Scientist: How does a binder grip a site that offers both a strand edge, whose backbone needs hydrogen bonds, and helices that mix oily side chains with charged ones? The target is a bacterial xylose isomerase-like TIM barrel domain-containing protein, and the binder is a nanobody.

Target: MGIKCDPANLHHAGWDYIEFLWRHGGRITHMHIKEHLYHAGALIAQPAAGMGSIHWGQVFCFLHEHCYQGYLVIEPHGERWTRDDLRYRGVTLSTRYIEQFLT

Starting nanobody: QVQLVESGGGLVQAGGSLRLSCAASESLRYIYAIGWFRQAPGPEREFVATIKLIYGKTYYRNSVKGRFTISRDNAKNTVYLQMNNMKPEDTAVYYCAARPLIIINFRKKIDYWGQGTQVTVSS

Predicted structure:
Amino acid sequence: MGIKCDPANLHHAGWDYIEFLWRHGGRITHMHIKEHLYHAGALIAQPAAGMGSIHWGQVFCFLHEHCYQGYLVIEPHGERWTRDDLRYRGVTLSTRYIEQFLT
Amino acid sequence: QVQLVESGGGLVQAGGSLRLSCAASESLRYIYAIGWFRQAPGPEREFVATIKLIYGKTYYRNSVKGRFTISRDNAKNTVYLQMNNMKPEDTAVYYCAARPLIIINFRKKIDYWGQGTQVTVSS
Repeated sequence: MGIKCDPANLHHAGWDYIEFLWRHGGRITHMHIKEHLYHAGALIAQPAAGMGSIHWGQVFCFLHEHCYQGYLVIEPHGERWTRDDLRYRGVTLSTRYIEQFLT
Repeated sequence: QVQLVESGGGLVQAGGSLRLSCAASESLRYIYAIGWFRQAPGPEREFVATIKLIYGKTYYRNSVKGRFTISRDNAKNTVYLQMNNMKPEDTAVYYCAARPLIIINFRKKIDYWGQGTQVTVSS
């Protein structure tokens, strides 16, 4: 049985996703790579990973510390980044961005 | 989930050529990489060649460089391994394997494999 972690969803719901990963990261089997961009407190876009407000460097810090063995699932989301050219572009940009954290 | 089917294996004389095909069940645009691995009698699968589809970059095991070429046909959702100047040590079961674009193993473990195709090079 797998436990999923979606930092963007946790953050949007008002939870401290960094503390969650720090304390419970060893239990996670599926990490959802979804990006949220906030401006003046409002969610204004759901772009490729690295283009928004989620602190991916800190997320991957704890995945490495916990010796994560699971999967990274790239989730296109939002009206604009799930359509046509932006969907494929968003997935490829997200993949290229998170590669910097993989060994 | 990506399914892969290899074809094109068989018997060839040393110095001859074969072309292997790896047909994917989905568009290659949603696959990060497809690679070829081979297993001779013994426990280990060894890397042969890979194409990172999103970059269009190819990589080869040193012992096959200059003799093998990996390529793609997007319209057929197929990746090819052209094997020239074959040697008896190329004899193995050849497997294609894929890394999907949207589901990535953090440790880069390869989870999607074909069933394999036998290649035999007679001297």

Colleague: The structures and binding effects here, however believable, are computed rather than measured. Numbering runs sequentially along each chain, without an antibody scheme. Initially, the binder's CDR3 loop pairs its backbone with target Gly70, Leu72 and Ile74, while CDR1 and CDR2 lie against the target helix bearing Tyr88, Thr95 and Glu99. Each mutant is compared with the reference, the best design so far.

Scientist: What does I104F/K108N do in CDR3?

Colleague: Binder Ile104 makes a backbone hydrogen bond with target Leu72, and Lys108 rests against target Leu102 and Thr103. The mutant is a better predicted binder and becomes the reference. Phe104 keeps the bond and adds packing against target Leu72 and Leu102, while Asn108 has no lasting contact. The ring probably covers this hydrophobic patch more fully, though neither mutation can be credited alone.

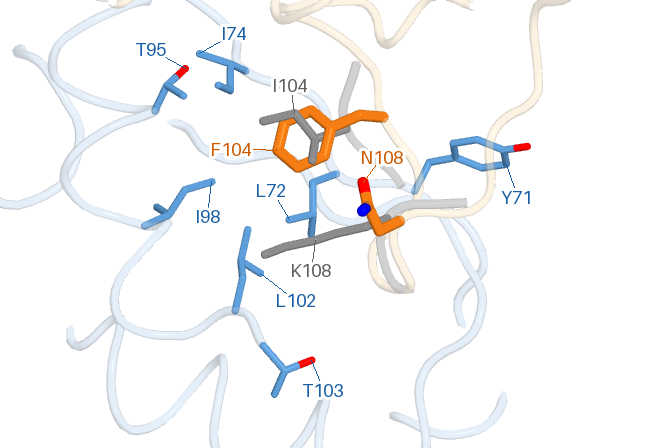
I104F/K108N near target Leu72, Ile74, Leu102 and Thr103, with old side chains gray, new ones orange and target residues blue. In every panel, a dashed line is a polar contact in that particular model; some don't hold up in repeat predictions, and the text doesn't count them.

Scientist: And L101E/F106L, in the same loop?

Colleague: Leu101 touches target Val91 and Thr95, while Phe106 sits in a pocket of target Phe60, Leu63, His64, Tyr68, Leu72 and Leu102. This pair comes out far behind in the prediction, with no reliable placement on the target. A charge against nonpolar surface and a smaller pocket residue could both contribute.

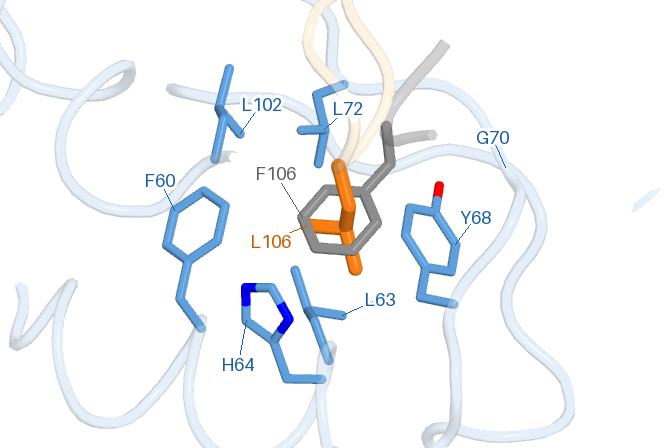
F106L among target Phe60, Leu63, His64, Tyr68, Leu72 and Leu102.

Scientist: What about Y30D in CDR1?

Colleague: Tyr30 only grazes target Arg87 and Tyr88. The mutant is a much poorer predicted binder, and its position is uncertain. Such light contact doesn't explain so large an effect.

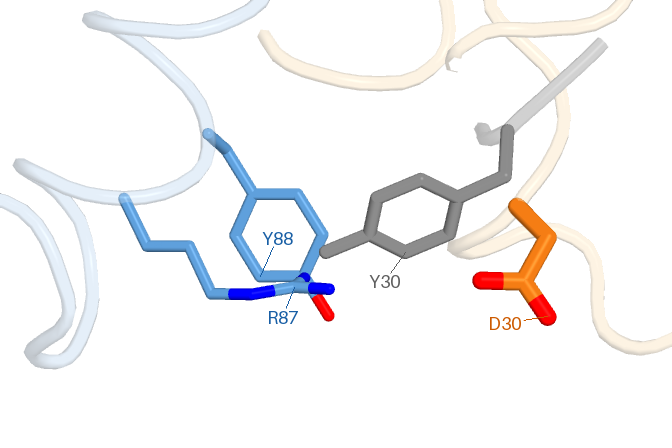
Y30D beside target Arg87 and Tyr88.

Scientist: How does D111F fare?

Colleague: Asp111, late in CDR3, lies against target Tyr71 and hydrogen-bonds to it. The prediction puts this mutant far behind. Phe111 finds no steady partner, and binder Ile110 meets that tyrosine instead. Phenylalanine cannot accept the hydrogen bond, which is a likely cost.

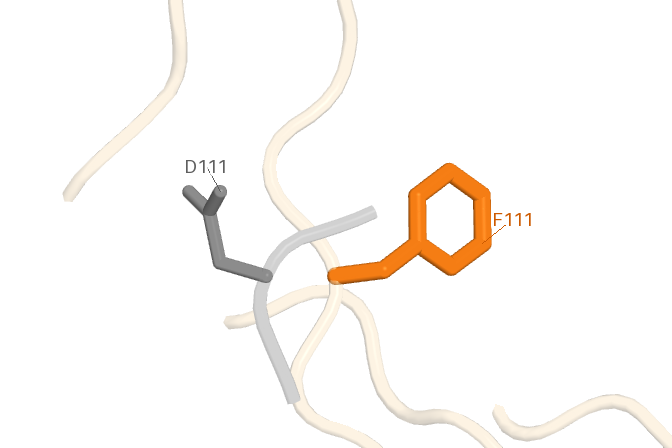
D111F, with the old binder laid onto the new pose and no target residue close enough to draw.

Scientist: And D111I?

Colleague: It replaces the same partner of target Tyr71, and is also a far poorer predicted binder. No dependable binding arrangement emerges. Isoleucine, too, lacks the carboxylate that seems to matter here.

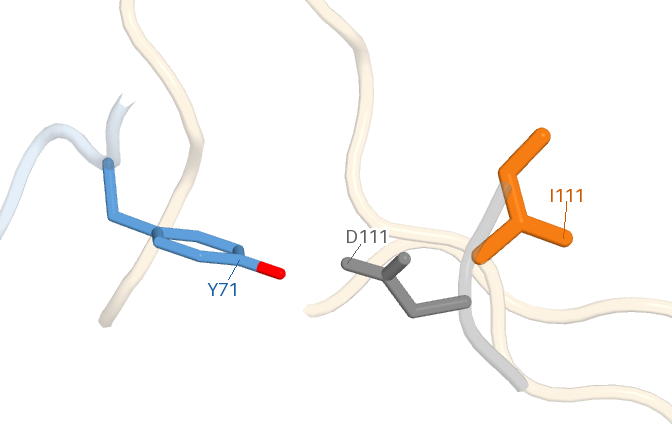
D111I laid onto the earlier design's pose, beside target Tyr71.

Scientist: What happens with R29P/R99M?

Colleague: Binder Arg29 in CDR1 leans on target Tyr88, and binder Arg99 in CDR3 just brushes target Leu102. The mutant falls far behind in the prediction and cannot be placed with confidence. Proline may distort CDR1, or the lost CDR3 arginine may support its own loop.

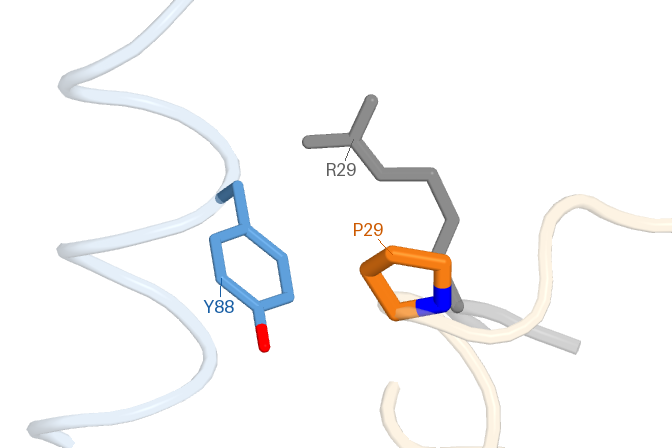
R29P beside target Tyr88.

Scientist: What about R107G?

Colleague: Arg107 in CDR3 touches target Cys67 and Gln69 and hydrogen-bonds to the backbone of target Tyr68. Glycine comes out ahead in the prediction, so the reference now carries I104F/R107G/K108N. Gly107 holds no steady contact, so the contacts don't explain the gain. Perhaps glycine lets the loop turn more easily beside binder Phe106.

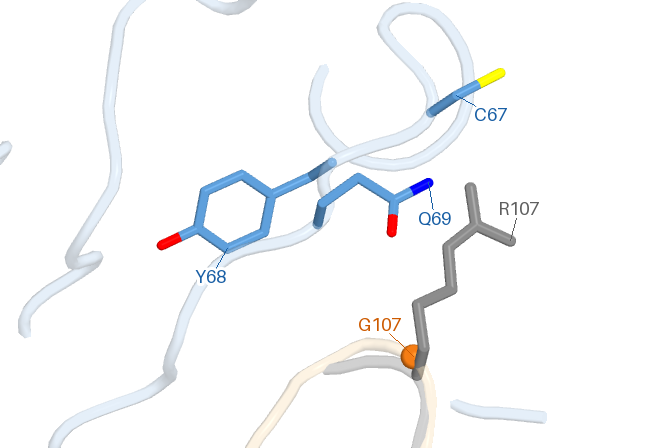
R107G near target Cys67, Tyr68 and Gln69.

Scientist: How does Y55S/I103T compare with that reference?

Colleague: Tyr55 in CDR2 lies against target Arg96 and Glu99, hydrogen-bonding to the latter, and Ile103 in CDR3 covers target Tyr71 and Val73. This is a much poorer predicted binder. Ser55 loses contact, Thr103 retains only target Tyr71, and binder Phe106 slips from target Leu63. Both replacements are smaller and polar, so lost packing is plausible, but their shares are unknown.

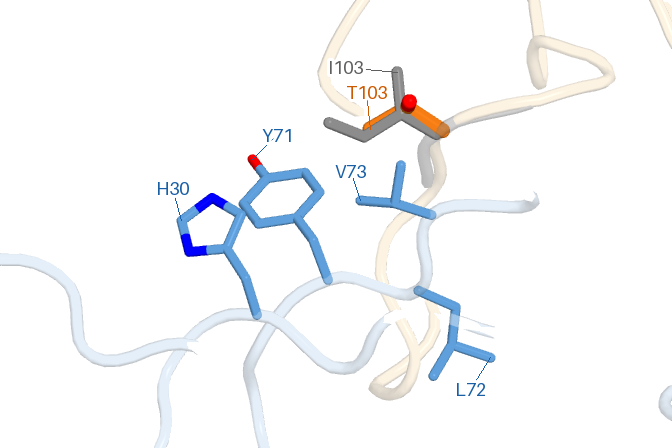
I103T with target His30, Tyr71, Leu72 and Val73.

Scientist: And I102F?

Colleague: Binder Ile102 pairs its backbone with target Ile74. The mutant comes out behind in the prediction, although Phe102 keeps that bond and reaches target Pro76 and Val91. Binder Arg29 loses its backbone hydrogen bond to target Tyr88, so the added bulk may disturb neighboring CDR1.

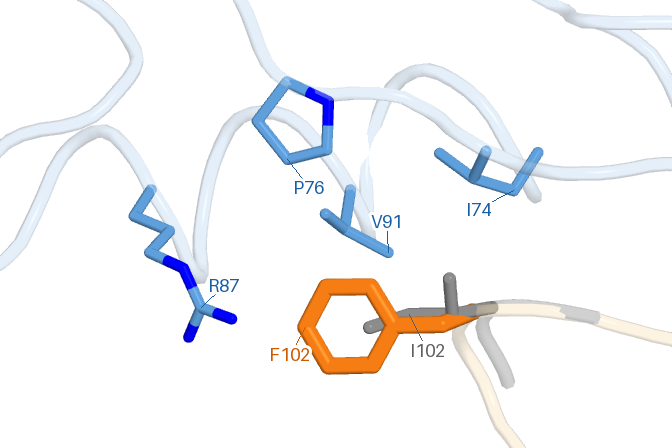
I102F near target Ile74, Pro76, Arg87 and Val91.

Scientist: What does Y30M/N105D do?

Colleague: In this reference, Tyr30 rests on target Tyr88, while Asn105 in CDR3 touches target Tyr71 and hydrogen-bonds to the backbone of target Gln69 and Gly70. The result is a far poorer predicted binder. The nanobody shifts, with Met30 against target Tyr88 and Val91 and Asp105 disengaged. Aspartate lacks asparagine's side-chain hydrogen-bond donor, a possible cause that this pair doesn't isolate.

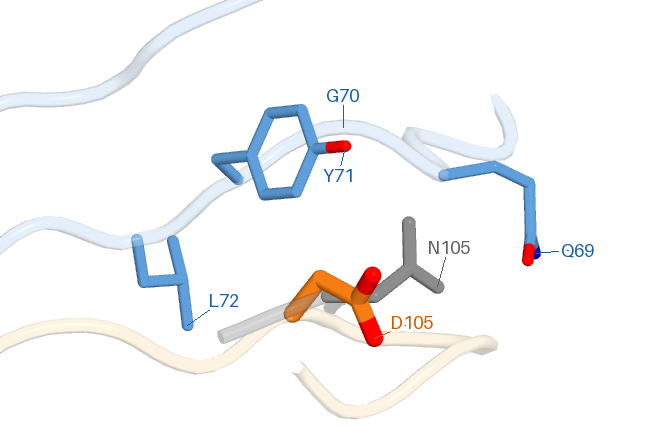
N105D beside target Gln69, Gly70, Tyr71 and Leu72.

Scientist: What about F106L alone?

Colleague: Phe106 fills the pocket by target Phe60, Leu63 and His64, and its backbone bonds to target Gly70. Leucine makes a poorer predicted binder. It keeps the bond and touches target Tyr68, Gln69, Leu72 and Leu102, but misses those helix residues. It is probably too short to span the pocket.

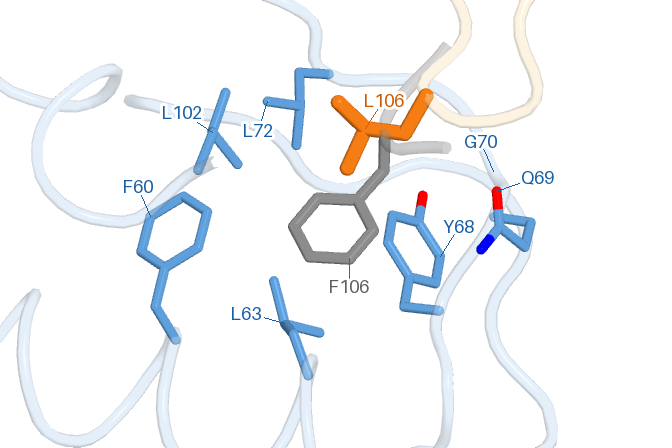
F106L with target Phe60, Leu63, Tyr68, Gln69, Leu72 and Leu102.

Scientist: And Y32S in CDR1?

Colleague: Tyr32 lies across target Thr95 and Glu99 and hydrogen-bonds to the glutamate. Serine lands far behind in the prediction, without a trustworthy placement. It has a hydroxyl too, but presumably lacks the reach and packing surface that the ring supplies.

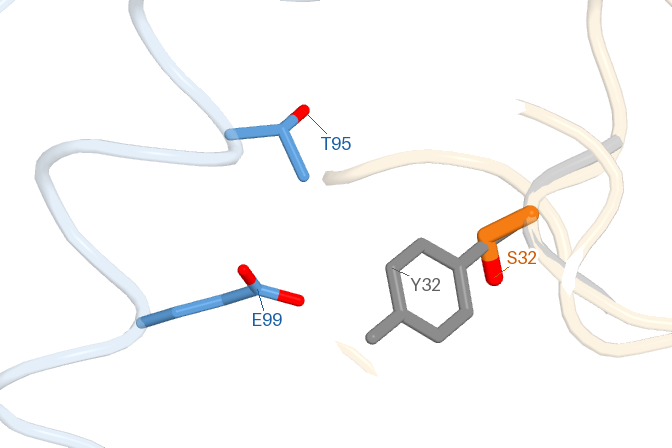
Y32S laid onto the earlier design's pose, near target Thr95 and Glu99.

Scientist: How does I103F fare?

Colleague: Ile103 sits over target Tyr71 and Val73. The mutant comes out about level in the prediction, so the reference keeps isoleucine. Phe103 retains both contacts and adds target His30, suggesting room for a ring but little benefit from it.

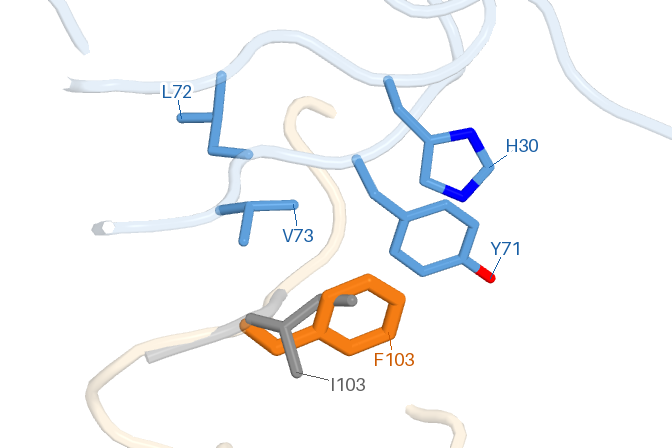
I103F near target His30, Tyr71, Leu72 and Val73.

Scientist: What happens with F104M?

Colleague: Phe104 now nestles against target Leu72, Ile74 and Leu102. Methionine gives a much poorer predicted binder. The backbone bond survives, but the side chain touches target Leu72, Thr95 and Glu99. A flexible chain apparently covers the hydrophobic patch less well than a broad, rigid ring.

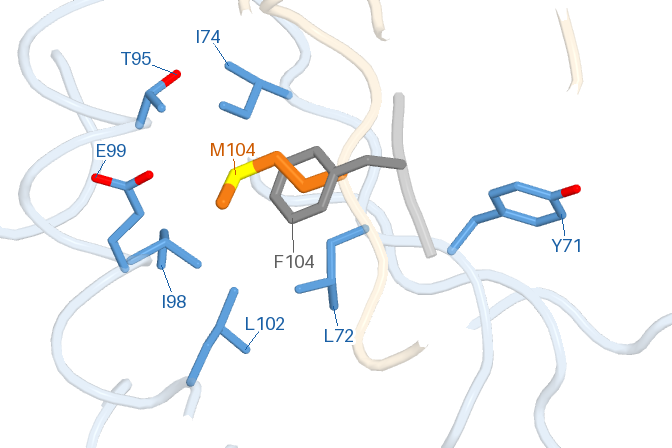
F104M among target Leu72, Ile74, Thr95, Glu99 and Leu102.

Scientist: And R29K/Y55W?

Colleague: Arg29 meets target Tyr88 through packing and a backbone hydrogen bond, while Tyr55 engages target Arg96 and Glu99. In the prediction this pair trails far behind, with no clear binding geometry. Tryptophan lacks the hydroxyl that suits the glutamate, though lysine may also be responsible.

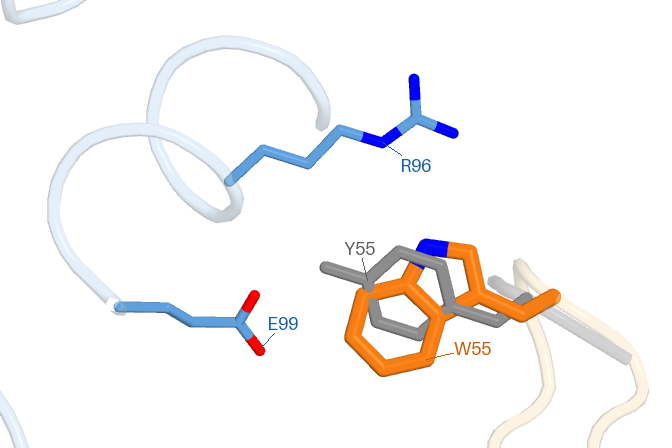
Y55W laid onto the earlier design's pose, beside target Arg96 and Glu99.

Scientist: What about D111W?

Colleague: Asp111 still hydrogen-bonds to target Tyr71 in the reference. The mutant is a far poorer predicted binder. Trp111 makes no lasting contact, and binder Asn105 loses its bonds to the target backbone. As with phenylalanine and isoleucine, hydrophobic bulk seems unable to replace a small polar acceptor.

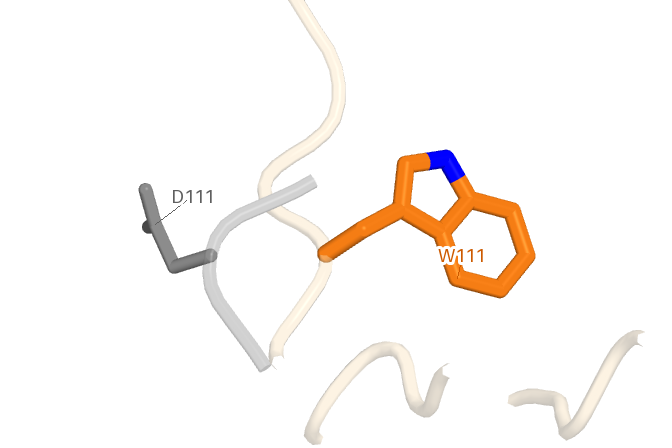
D111W, with the old binder laid onto the new pose and no target residue near enough to show.

Scientist: What does Y30L/I54Y do?

Colleague: Tyr30 contacts target Tyr88, and Ile54 in CDR2 skims target Thr95 and Arg96. The mutant comes out far behind in the prediction, its placement unresolved. Losing the CDR1 ring or crowding the helix from CDR2 could be the cause.

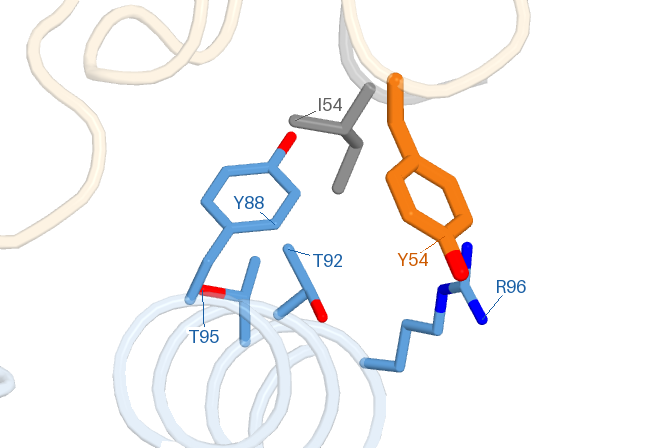
I54Y laid onto the earlier design's pose, near target Tyr88, Thr92, Thr95 and Arg96.

Scientist: And N105M/F106E?

Colleague: Asn105 bonds to the backbone of target Gln69 and Gly70, next to binder Phe106 in its pocket. This is a much poorer predicted binder, with no convincing fit. Methionine cannot make those hydrogen bonds, and burying glutamate in a largely nonpolar pocket is probably costly.

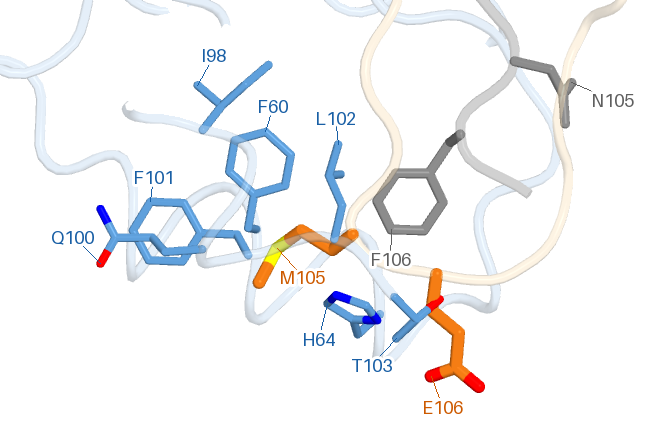
N105M/F106E laid onto the earlier design's pose, near target Phe60, His64, Ile98 and Leu102.

Scientist: Which design is best overall?

Colleague: It is I104F/R107G/K108N, a far better predicted binder than the start, with an interface modelled at moderate confidence.

Final sequence: QVQLVESGGGLVQAGGSLRLSCAASESLRYIYAIGWFRQAPGPEREFVATIKLIYGKTYYRNSVKGRFTISRDNAKNTVYLQMNNMKPEDTAVYYCAARPLIIFNFGNKIDYWGQGTQVTVSS

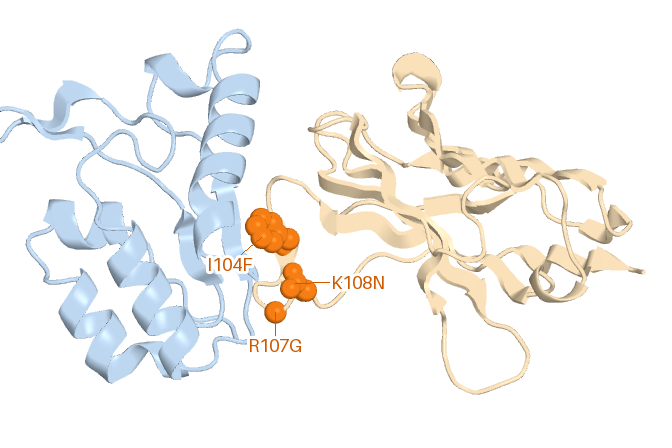
The whole final complex, with the target pale blue, the binder pale orange and side chains that differ from the start as orange spheres.

Scientist: So what does this target want from a binder?

Colleague: The predictions favor a CDR3 whose backbone pairs with target Gly70, Leu72 and Ile74, with phenylalanines at binder positions 104 and 106 filling the adjacent hydrophobic surface. Around them they favor polar partners: binder Asp111 for target Tyr71, and binder Tyr32 for target Glu99. Binder Tyr55, Leu101 and Asn105 also look worth keeping, as does Tyr30, though most of that evidence comes from paired mutations. Binder position 103 accepts isoleucine or phenylalanine, and 107 does better with glycine than arginine.

On the binder, the predictions argue against hydrophobic replacements at 111, aspartate at 30, phenylalanine at 102, and trading away the rings at 32, 104 or 106. An added contact alone is no sign of better predicted binding, since the existing packing and hydrogen bonds may suffer for it.